# Designing a minibinder for a Pseudomonas DUF7716 protein

The target is a DUF7716 domain-containing protein from Pseudomonas, or possibly one domain of it.

Target sequence: MLMSKINTKESTTIASVIEAVQSGSVNIDDLCVYAEEDVDDISLELICYLDEYPTVSGDIEVFSDFVVSNNLELVYYGQQFKDVVINVLSQKKSASLEEVLSALNYYLENDDFLEVN

Starting binder sequence: MSEEEKEEAKHLLRLIFLRVRSGQEVDITKEEFIRLMASILERMLEALDRALAIVSKFSSVEEFRKHLEGRLGQHVRQLELVFAVYRESRRRQ

Co-folded model of the target and the binder:
Amino acid sequence: MLMSKINTKESTTIASVIEAVQSGSVNIDDLCVYAEEDVDDISLELICYLDEYPTVSGDIEVFSDFVVSNNLELVYYGQQFKDVVINVLSQKKSASLEEVLSALNYYLENDDFLEVN
Amino acid sequence: MSEEEKEEAKHLLRLIFLRVRSGQEVDITKEEFIRLMASILERMLEALDRALAIVSKFSSVEEFRKHLEGRLGQHVRQLELVFAVYRESRRRQ
Repeated sequence: MLMSKINTKESTTIASVIEAVQSGSVNIDDLCVYAEEDVDDISLELICYLDEYPTVSGDIEVFSDFVVSNNLELVYYGQQFKDVVINVLSQKKSASLEEVLSALNYYLENDDFLEVN
Repeated sequence: MSEEEKEEAKHLLRLIFLRVRSGQEVDITKEEFIRLMASILERMLEALDRALAIVSKFSSVEEFRKHLEGRLGQHVRQLELVFAVYRESRRRQ
């Protein structure tokens, strides 16, 4: 029986999202990761939410009512989040949550994948 | 490409991605198409170079292939998106 499950619009942590993506228990391709604060770096303990991608009106991104009402900030597109997790695991199948986190932060800063040992 | 041009191309690509995802029609000019394609191809060459730099980490051709597919996948998806959008733009005109 699957005991850990991530629902949209419910608080969770970056650590839980990483684990869910690794196990395949969530398909994050169609979702984004949002947080209550604008952060330079994410942490495993950061409270976050999964919700839909913004739409576009003119040249302006339009976020969901949930995101706006809760003053959330976009942290990661789900496709990019998943790409990073998969990249790390392709380099090191035994990568730790901290190693995956380091790669996620590296990608945010550099638009590139971290080399993992 | 200049750093400013790279950022403009990434922003345009993001808007295209979001518009298509929400079912909106997207028109791009030939000039925009060329700029987007150049940006994506440049990033693919950089990604290939980086994958080759760590080729010795992989114990099999299959492991390397999976890594390479993962690393290039985002760029291939972007190329497909831009190509589809441009082709549709031309058909409508």

None of these binders has been made or tested, so all structures and effects on binding are predictions.

1. What happens when the binder's Phe17 and Arg71 both change to Leu? Predicted affinity falls. Phe17, in the binder's first helix, lies against the target's Tyr53, Tyr77 and Gln79, while the smaller Leu keeps no consistent hold on them. In the third helix, Leu71 still meets the target's Phe113 but cannot form the salt bridge that Arg made with Asp112. Either loss could be responsible, and the starting design remains the incumbent, the best so far.

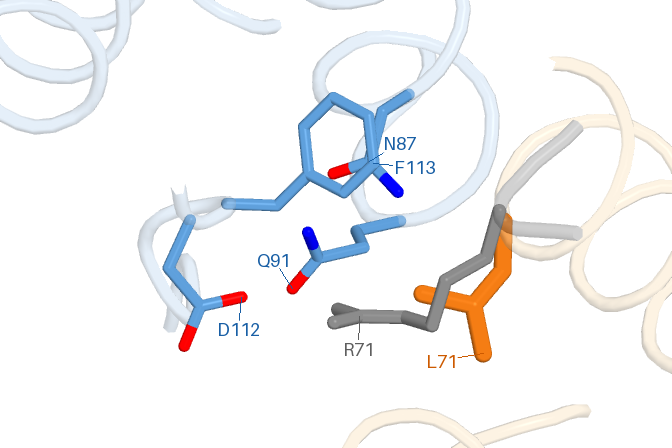
Arg71 to Leu near the target's Asn87, Gln91, Asp112 and Phe113, with the old side chain in gray, the new one in orange and target residues in blue. These views use one predicted model apiece and draw its polar contacts as dashes; some don't hold up in repeat predictions, and the text doesn't count them.

2. How does the binder fare with Arg19 to Leu and Arg50 to Lys? This step lowers predicted affinity. Leu19, in the first helix, keeps contact with the target's Val56 but gives up a hydrogen bond to the Gly58 backbone and a salt bridge to Asp59. Lys50, in the second helix, retains the salt bridge to the target's Asp112, with less packing. Position 19 loses more and is the likelier cause, though neither mutation is tried alone.

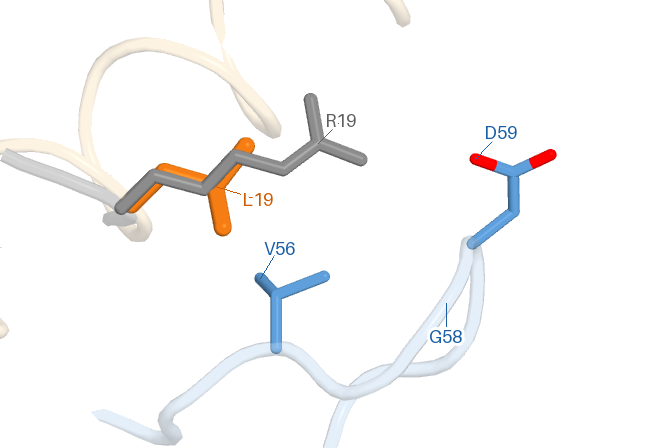
Arg19 to Leu, beside the target's Val56, Gly58 and Asp59.

3. What about Leu15 to Tyr together with Leu18 to Met? Predicted affinity falls sharply, and the binder no longer has a reliable modelled placement. Both leucines sit on the first helix, Leu15 against the target's Val56 and Asp59, and Leu18 among its Tyr53, Pro54, Val56 and Glu61. A bulky ring and a longer, more flexible chain may spoil the fit around Val56, but their effects cannot be separated.

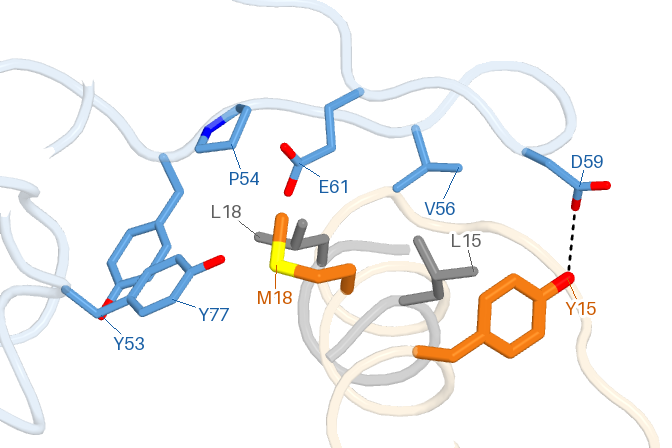
Leu15 to Tyr and Leu18 to Met, with the target's Tyr53, Pro54, Val56, Asp59, Glu61 and Tyr77.

4. What comes of changing Arg14 to Gln and Ser39 to Tyr? Predicted affinity rises, and this pair becomes the incumbent. Arg14, in the first helix, forms a salt bridge with the target's Glu61 and rests against Tyr77, whereas Gln only grazes Tyr77. Position 39, in the second helix, makes no lasting contact with the target as either Ser or Tyr. The contacts do not explain the gain.

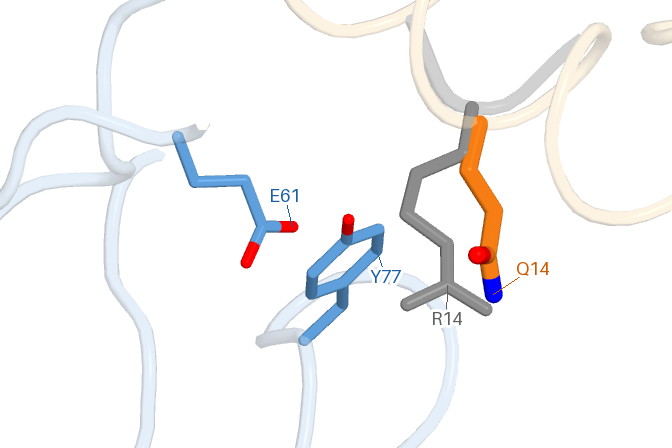
Arg14 to Gln, next to the target's Glu61 and Tyr77.

5. Where do Phe17 to Trp and Lys57 to Ala take the design? Predicted affinity holds about level, so the incumbent stays. Trp17 covers the same target residues as Phe: Tyr53, Tyr77 and Gln79. Ala57, in the second helix, drops the lysine's salt bridge to the target's Glu115 and hydrogen bond to Asn117, while the binder's Arg71 picks up a salt bridge to Glu115. Both mutations may be tolerated, or their effects may cancel.

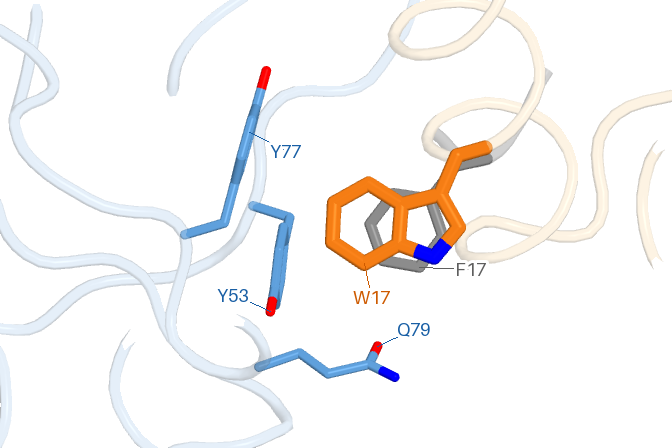
Phe17 to Trp, among the target's Tyr53, Tyr77 and Gln79.

6. Does Leu15 to Met, on its own, make a difference? There is little change in predicted affinity, and Leu stays. Met still lies against the target's Val56, though it loses the contact with Asp59. This suggests that a hydrophobic side chain of roughly this size, covering Val56, is enough here.

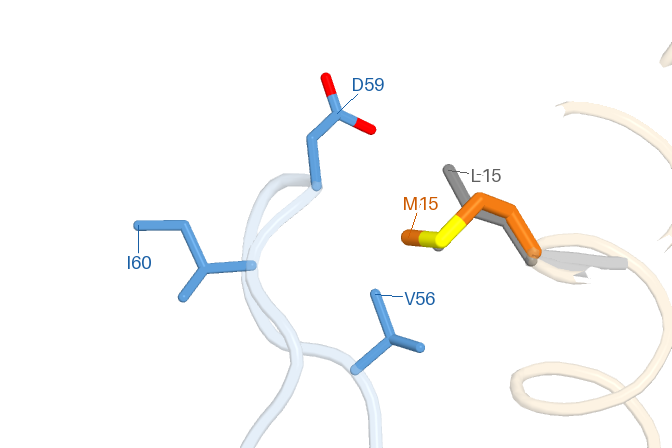
Leu15 to Met, near the target's Val56, Asp59 and Ile60.

7. What if Phe17 goes to Val and Leu18 to Gln? The result is a steep fall in predicted affinity, with the binder's position on the target left uncertain. In the incumbent, these neighbors together cover the target's Tyr53 and Tyr77, and Leu18 also reaches Pro54 and Val56. Val offers much less surface than Phe, and Gln brings a polar amide into a largely nonpolar patch. Either could plausibly undo the packing.

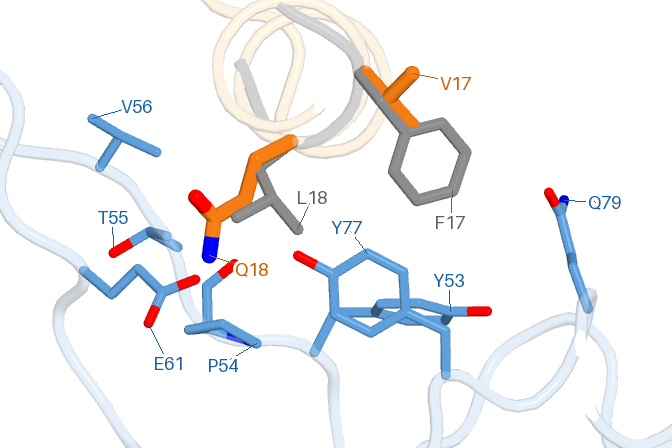
Phe17 to Val and Leu18 to Gln, laid onto the earlier design's pose, with target residues including Tyr53, Pro54, Val56, Tyr77 and Gln79.

8. How do Leu18 to Asp and Arg21 to His play out? Predicted affinity falls heavily, and no dependable binding arrangement emerges. Asp18 would place a negative charge in the patch that Leu fills, close to the target's acidic Glu61. One helical turn along, the binder's Arg21 forms a salt bridge with the target's Asp30 and leans on Tyr53. His is shorter and mostly uncharged, so it is probably a poor stand-in.

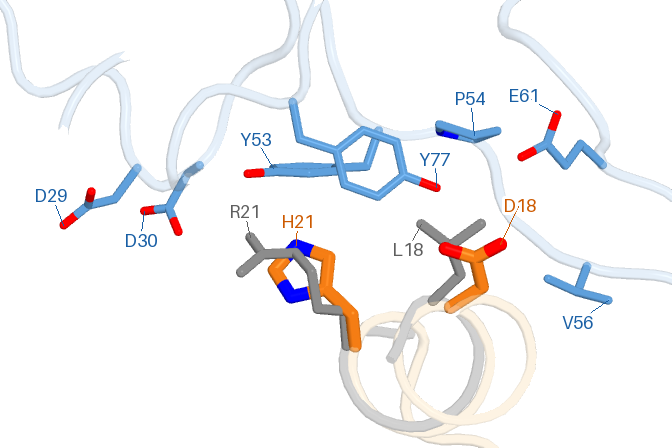
Leu18 to Asp and Arg21 to His, laid onto the earlier design's pose, with target residues including Asp30, Tyr53, Val56 and Glu61.

9. What does Phe17 to Trp do in the company of Arg71 to Ile? Down goes predicted affinity. Trp17 keeps the contacts of Phe and adds a hydrogen bond to the target's Gln79. Ile71 loses the salt bridge to the target's Asp112 and only brushes Asn87 and Phe113. Since Trp17 appeared without a net penalty in step 5, suspicion falls on Ile71, a nonpolar side chain in fairly polar surroundings.

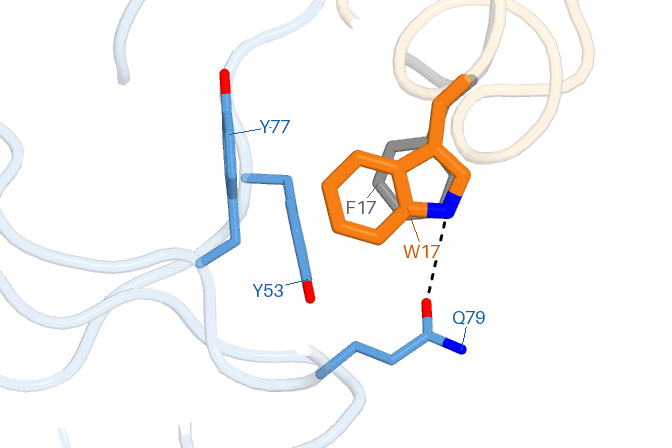
Phe17 to Trp, facing the target's Tyr53, Tyr77 and Gln79.

10. What is the effect of Arg21 to Gln with Arg71 to Asp? Predicted affinity falls a long way, and the binder shifts on the target. Gln21 stays against the target's Tyr53, but its link to Asp30 becomes a hydrogen bond in place of a salt bridge. Asp71 loses the bridge to the target's Asp112 and makes only glancing contact with Asn87 and Phe113. Removing positive charge and adding negative charge probably suits this acidic surface badly.

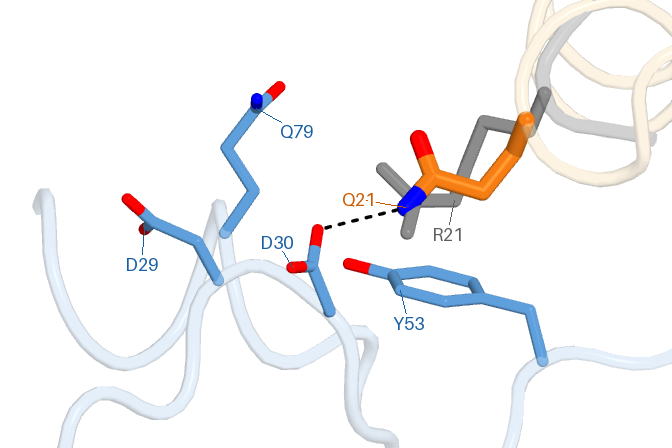
Arg21 to Gln, with the target's Asp29, Asp30, Tyr53 and Gln79.

11. How does the design respond to Leu18 to Tyr alone? It suffers a large fall in predicted affinity. Tyr18 gains hydrogen bonds to the target's Glu61 and Tyr77 but loses contact with Tyr53. Nearby, the binder's Leu15 comes away from the target's Asp59, and Phe17 from Tyr77. The ring seems too large for the site, disturbing more packing than its hydrogen bonds repay.

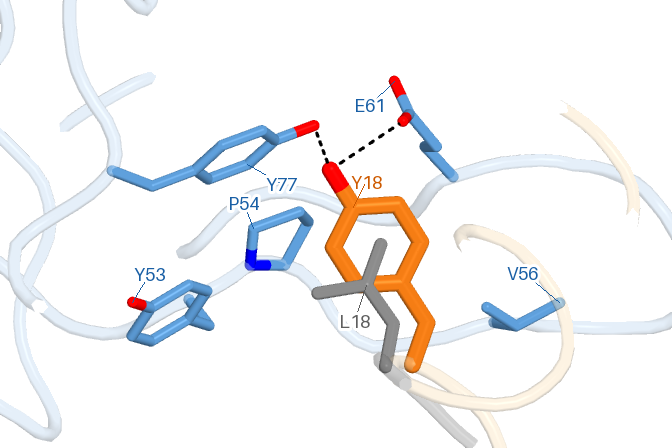
Leu18 to Tyr, surrounded by the target's Tyr53, Pro54, Val56, Glu61 and Tyr77.

12. And Arg43 to Lys, in the binder's second helix? Predicted affinity rises, making this the new incumbent. Arg43 lies against the target's Asp111 and hydrogen bonds to its backbone, while Lys only skims Asn110 and Asp111. Elsewhere, the binder's Arg71 gains a salt bridge to the target's Glu115, and His67 loses contact with Gln91. The benefit may come from this rearrangement, since the local contacts do not account for it.

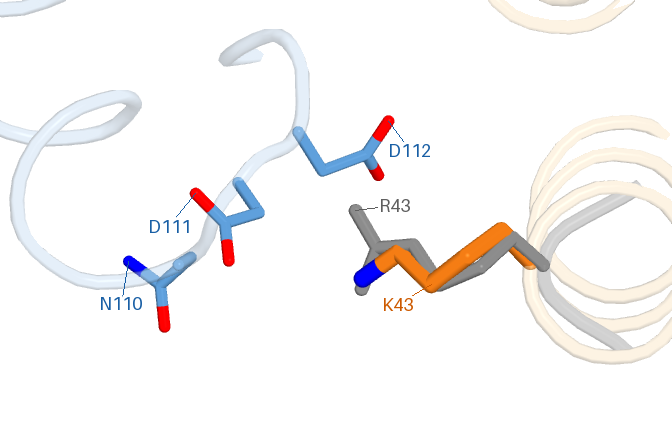
Arg43 to Lys, near the target's Asn110, Asp111 and Asp112.

13. What happens if Gln14 goes back to Arg? Predicted affinity falls, so Gln stays. Arg restores the salt bridge to the target's Glu61 and the packing against Tyr77, and the binder's Arg19 regains a hydrogen bond to the target's Gly58 backbone. Those contacts do not explain a loss. Still, this step isolates position 14 and suggests that Gln contributed to the gain in step 4.

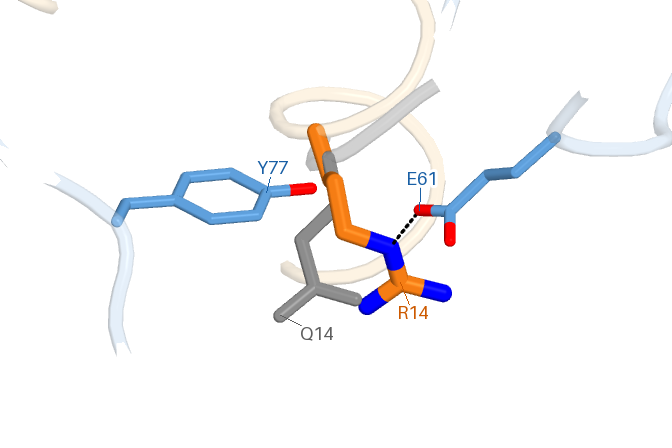
Gln14 to Arg, beside the target's Glu61 and Tyr77.

14. What do Leu18 to Ile and Ser22 to Asn bring? They bring a fall in predicted affinity. Ile18 meets the target's Glu61 but loses Tyr53, and Asn22, further along the first helix, trades contact with Thr55 for a hydrogen bond to the Pro54 backbone. The binder's Phe17 also leaves the target's Tyr77, and Arg19 loses its bridge to Asp59. Ile branches closer to the backbone than Leu and may fit less well, though Asn22 could share the blame.

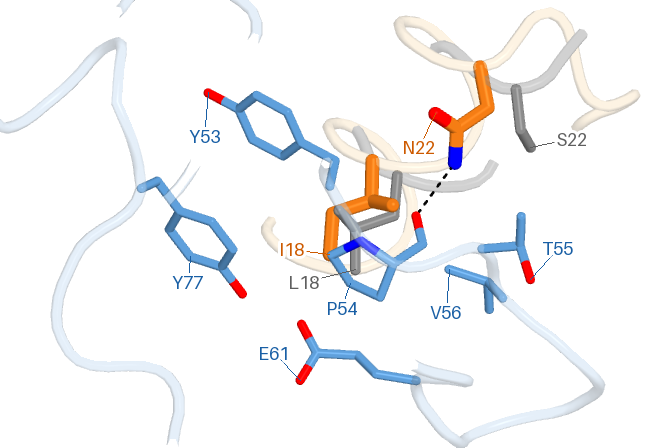
Leu18 to Ile and Ser22 to Asn, with target residues including Tyr53, Pro54, Thr55 and Val56.

15. How about Lys57 to Arg along with Arg71 to Gln? Predicted affinity rises, and both mutations join the incumbent. Arg57 hydrogen bonds to the target's Asn117, which Lys by now hardly reaches. Gln71 gives up salt bridges to the target's Asp112 and Glu115 for hydrogen bonds to Asn87, Gln91 and Glu115. An amide can both donate and accept hydrogen bonds, which may suit this site better than Leu, Ile or Asp. The credit belongs to the pair, as neither is tried alone.

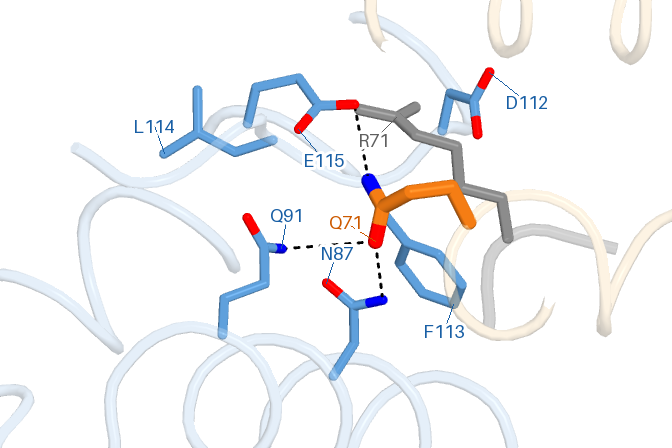
Arg71 to Gln, among target residues including Asn87, Gln91, Asp112 and Glu115.

16. What follows from Arg21 to Pro? Predicted affinity falls steeply. The salt bridge to the target's Asp30 and the packing against Tyr53 both vanish, with nothing in their place. Proline also lacks the backbone hydrogen that helps hold a helix together, so the fall may reflect strain in the first helix as well as lost contacts.

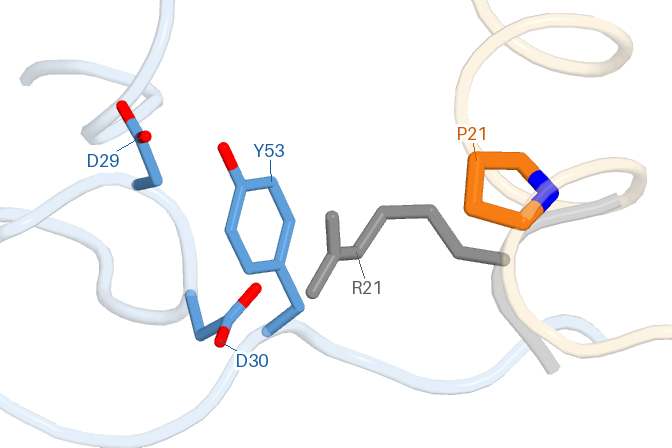
Arg21 to Pro, opposite the target's Asp29, Asp30 and Tyr53.

17. Does Ala47 to Ser, in the second helix, change anything? Predicted affinity stays much the same, and the incumbent keeps Ala. Ala47 sits just within reach of the target's Asp112 and Glu115, and Ser adds a hydrogen bond to Asp112. That bond may be worth little more than the bonds to water it replaces.

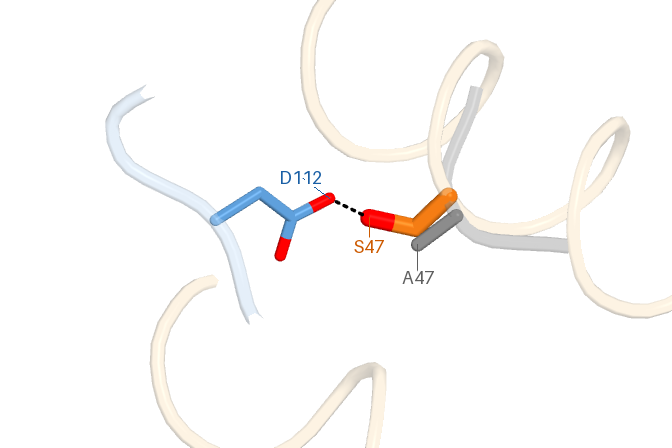
Ala47 to Ser, next to the target's Asp112.

18. What about Ala47 to Asp? This mutation makes predicted affinity fall. Asp47 puts a negative charge next to the target's Asp112, and the binder's Glu46 now sits close to it as well. The binder's Lys43 loses contact with the target's Asp111, while His67 and Gln71 let go of Gln91. Since neutral Ser is tolerated here, charge repulsion is the likely cause.

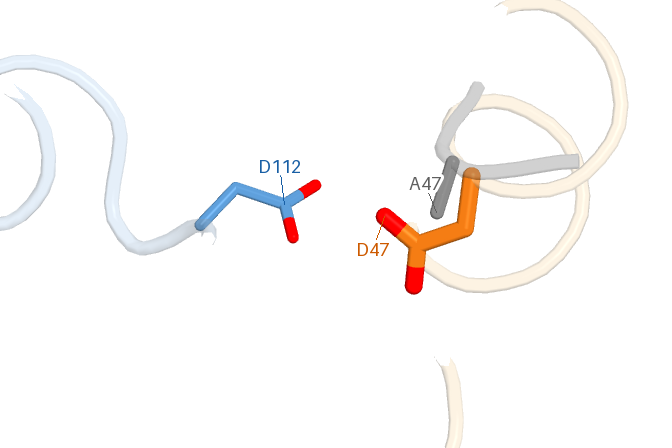
Ala47 to Asp, next to the target's Asp112.

The best design is the incumbent from step 15, with predicted affinity far above the start and a confidently modelled interface. It carries Arg14 to Gln, Ser39 to Tyr, Arg43 to Lys, Lys57 to Arg and Arg71 to Gln.

Final binder sequence: MSEEEKEEAKHLLQLIFLRVRSGQEVDITKEEFIRLMAYILEKMLEALDRALAIVSRFSSVEEFRKHLEGQLGQHVRQLELVFAVYRESRRRQ

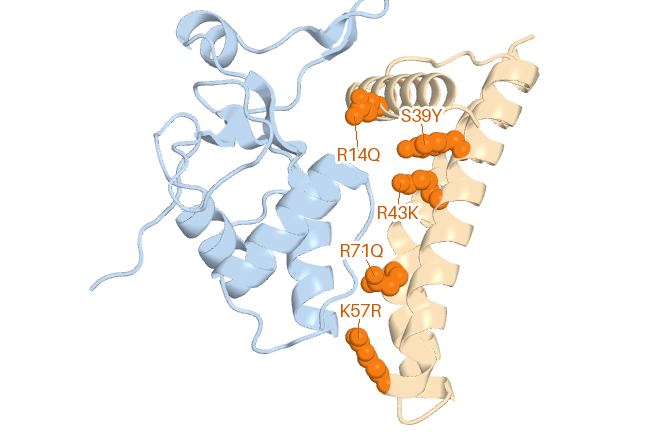
The final complex, with the target in pale blue, the binder in pale orange and side chains that differ from the start as orange spheres.

So what does this target want from a binder? The predictions favor a first helix that fits closely over the target's Tyr53, Pro54, Val56 and Tyr77. On that helix, position 18 does best with Leu, position 17 with an aromatic ring, and position 15 with Leu or Met. Arginines at 19 and 21 pair with the target's Asp59 and Asp30, while position 14 prefers Gln despite the salt bridge that Arg offers.

On the other two helices, the predictions favor polar and positive side chains. The binder's Lys43 and Arg50 face the target's Asp111 and Asp112, and position 47 accepts small, neutral Ala or Ser. Gln71, in combination with Arg57, hydrogen bonds to the target's Asn87, Gln91 and Glu115. The binder's Lys10, Gln74 and Arg77 also engage the target, at Asp111, Tyr107 and Asp83 respectively, though they are never varied.

The modelled results argue against acidic residues near the target's Asp112, bulky or polar replacements for Leu18, and Pro at 21. Designs with a smaller side chain at 17 or a nonpolar one at 71 also do worse, though always alongside another mutation. Here, an added hydrogen bond or salt bridge is no guarantee of higher predicted affinity, especially when it disturbs the packing around it.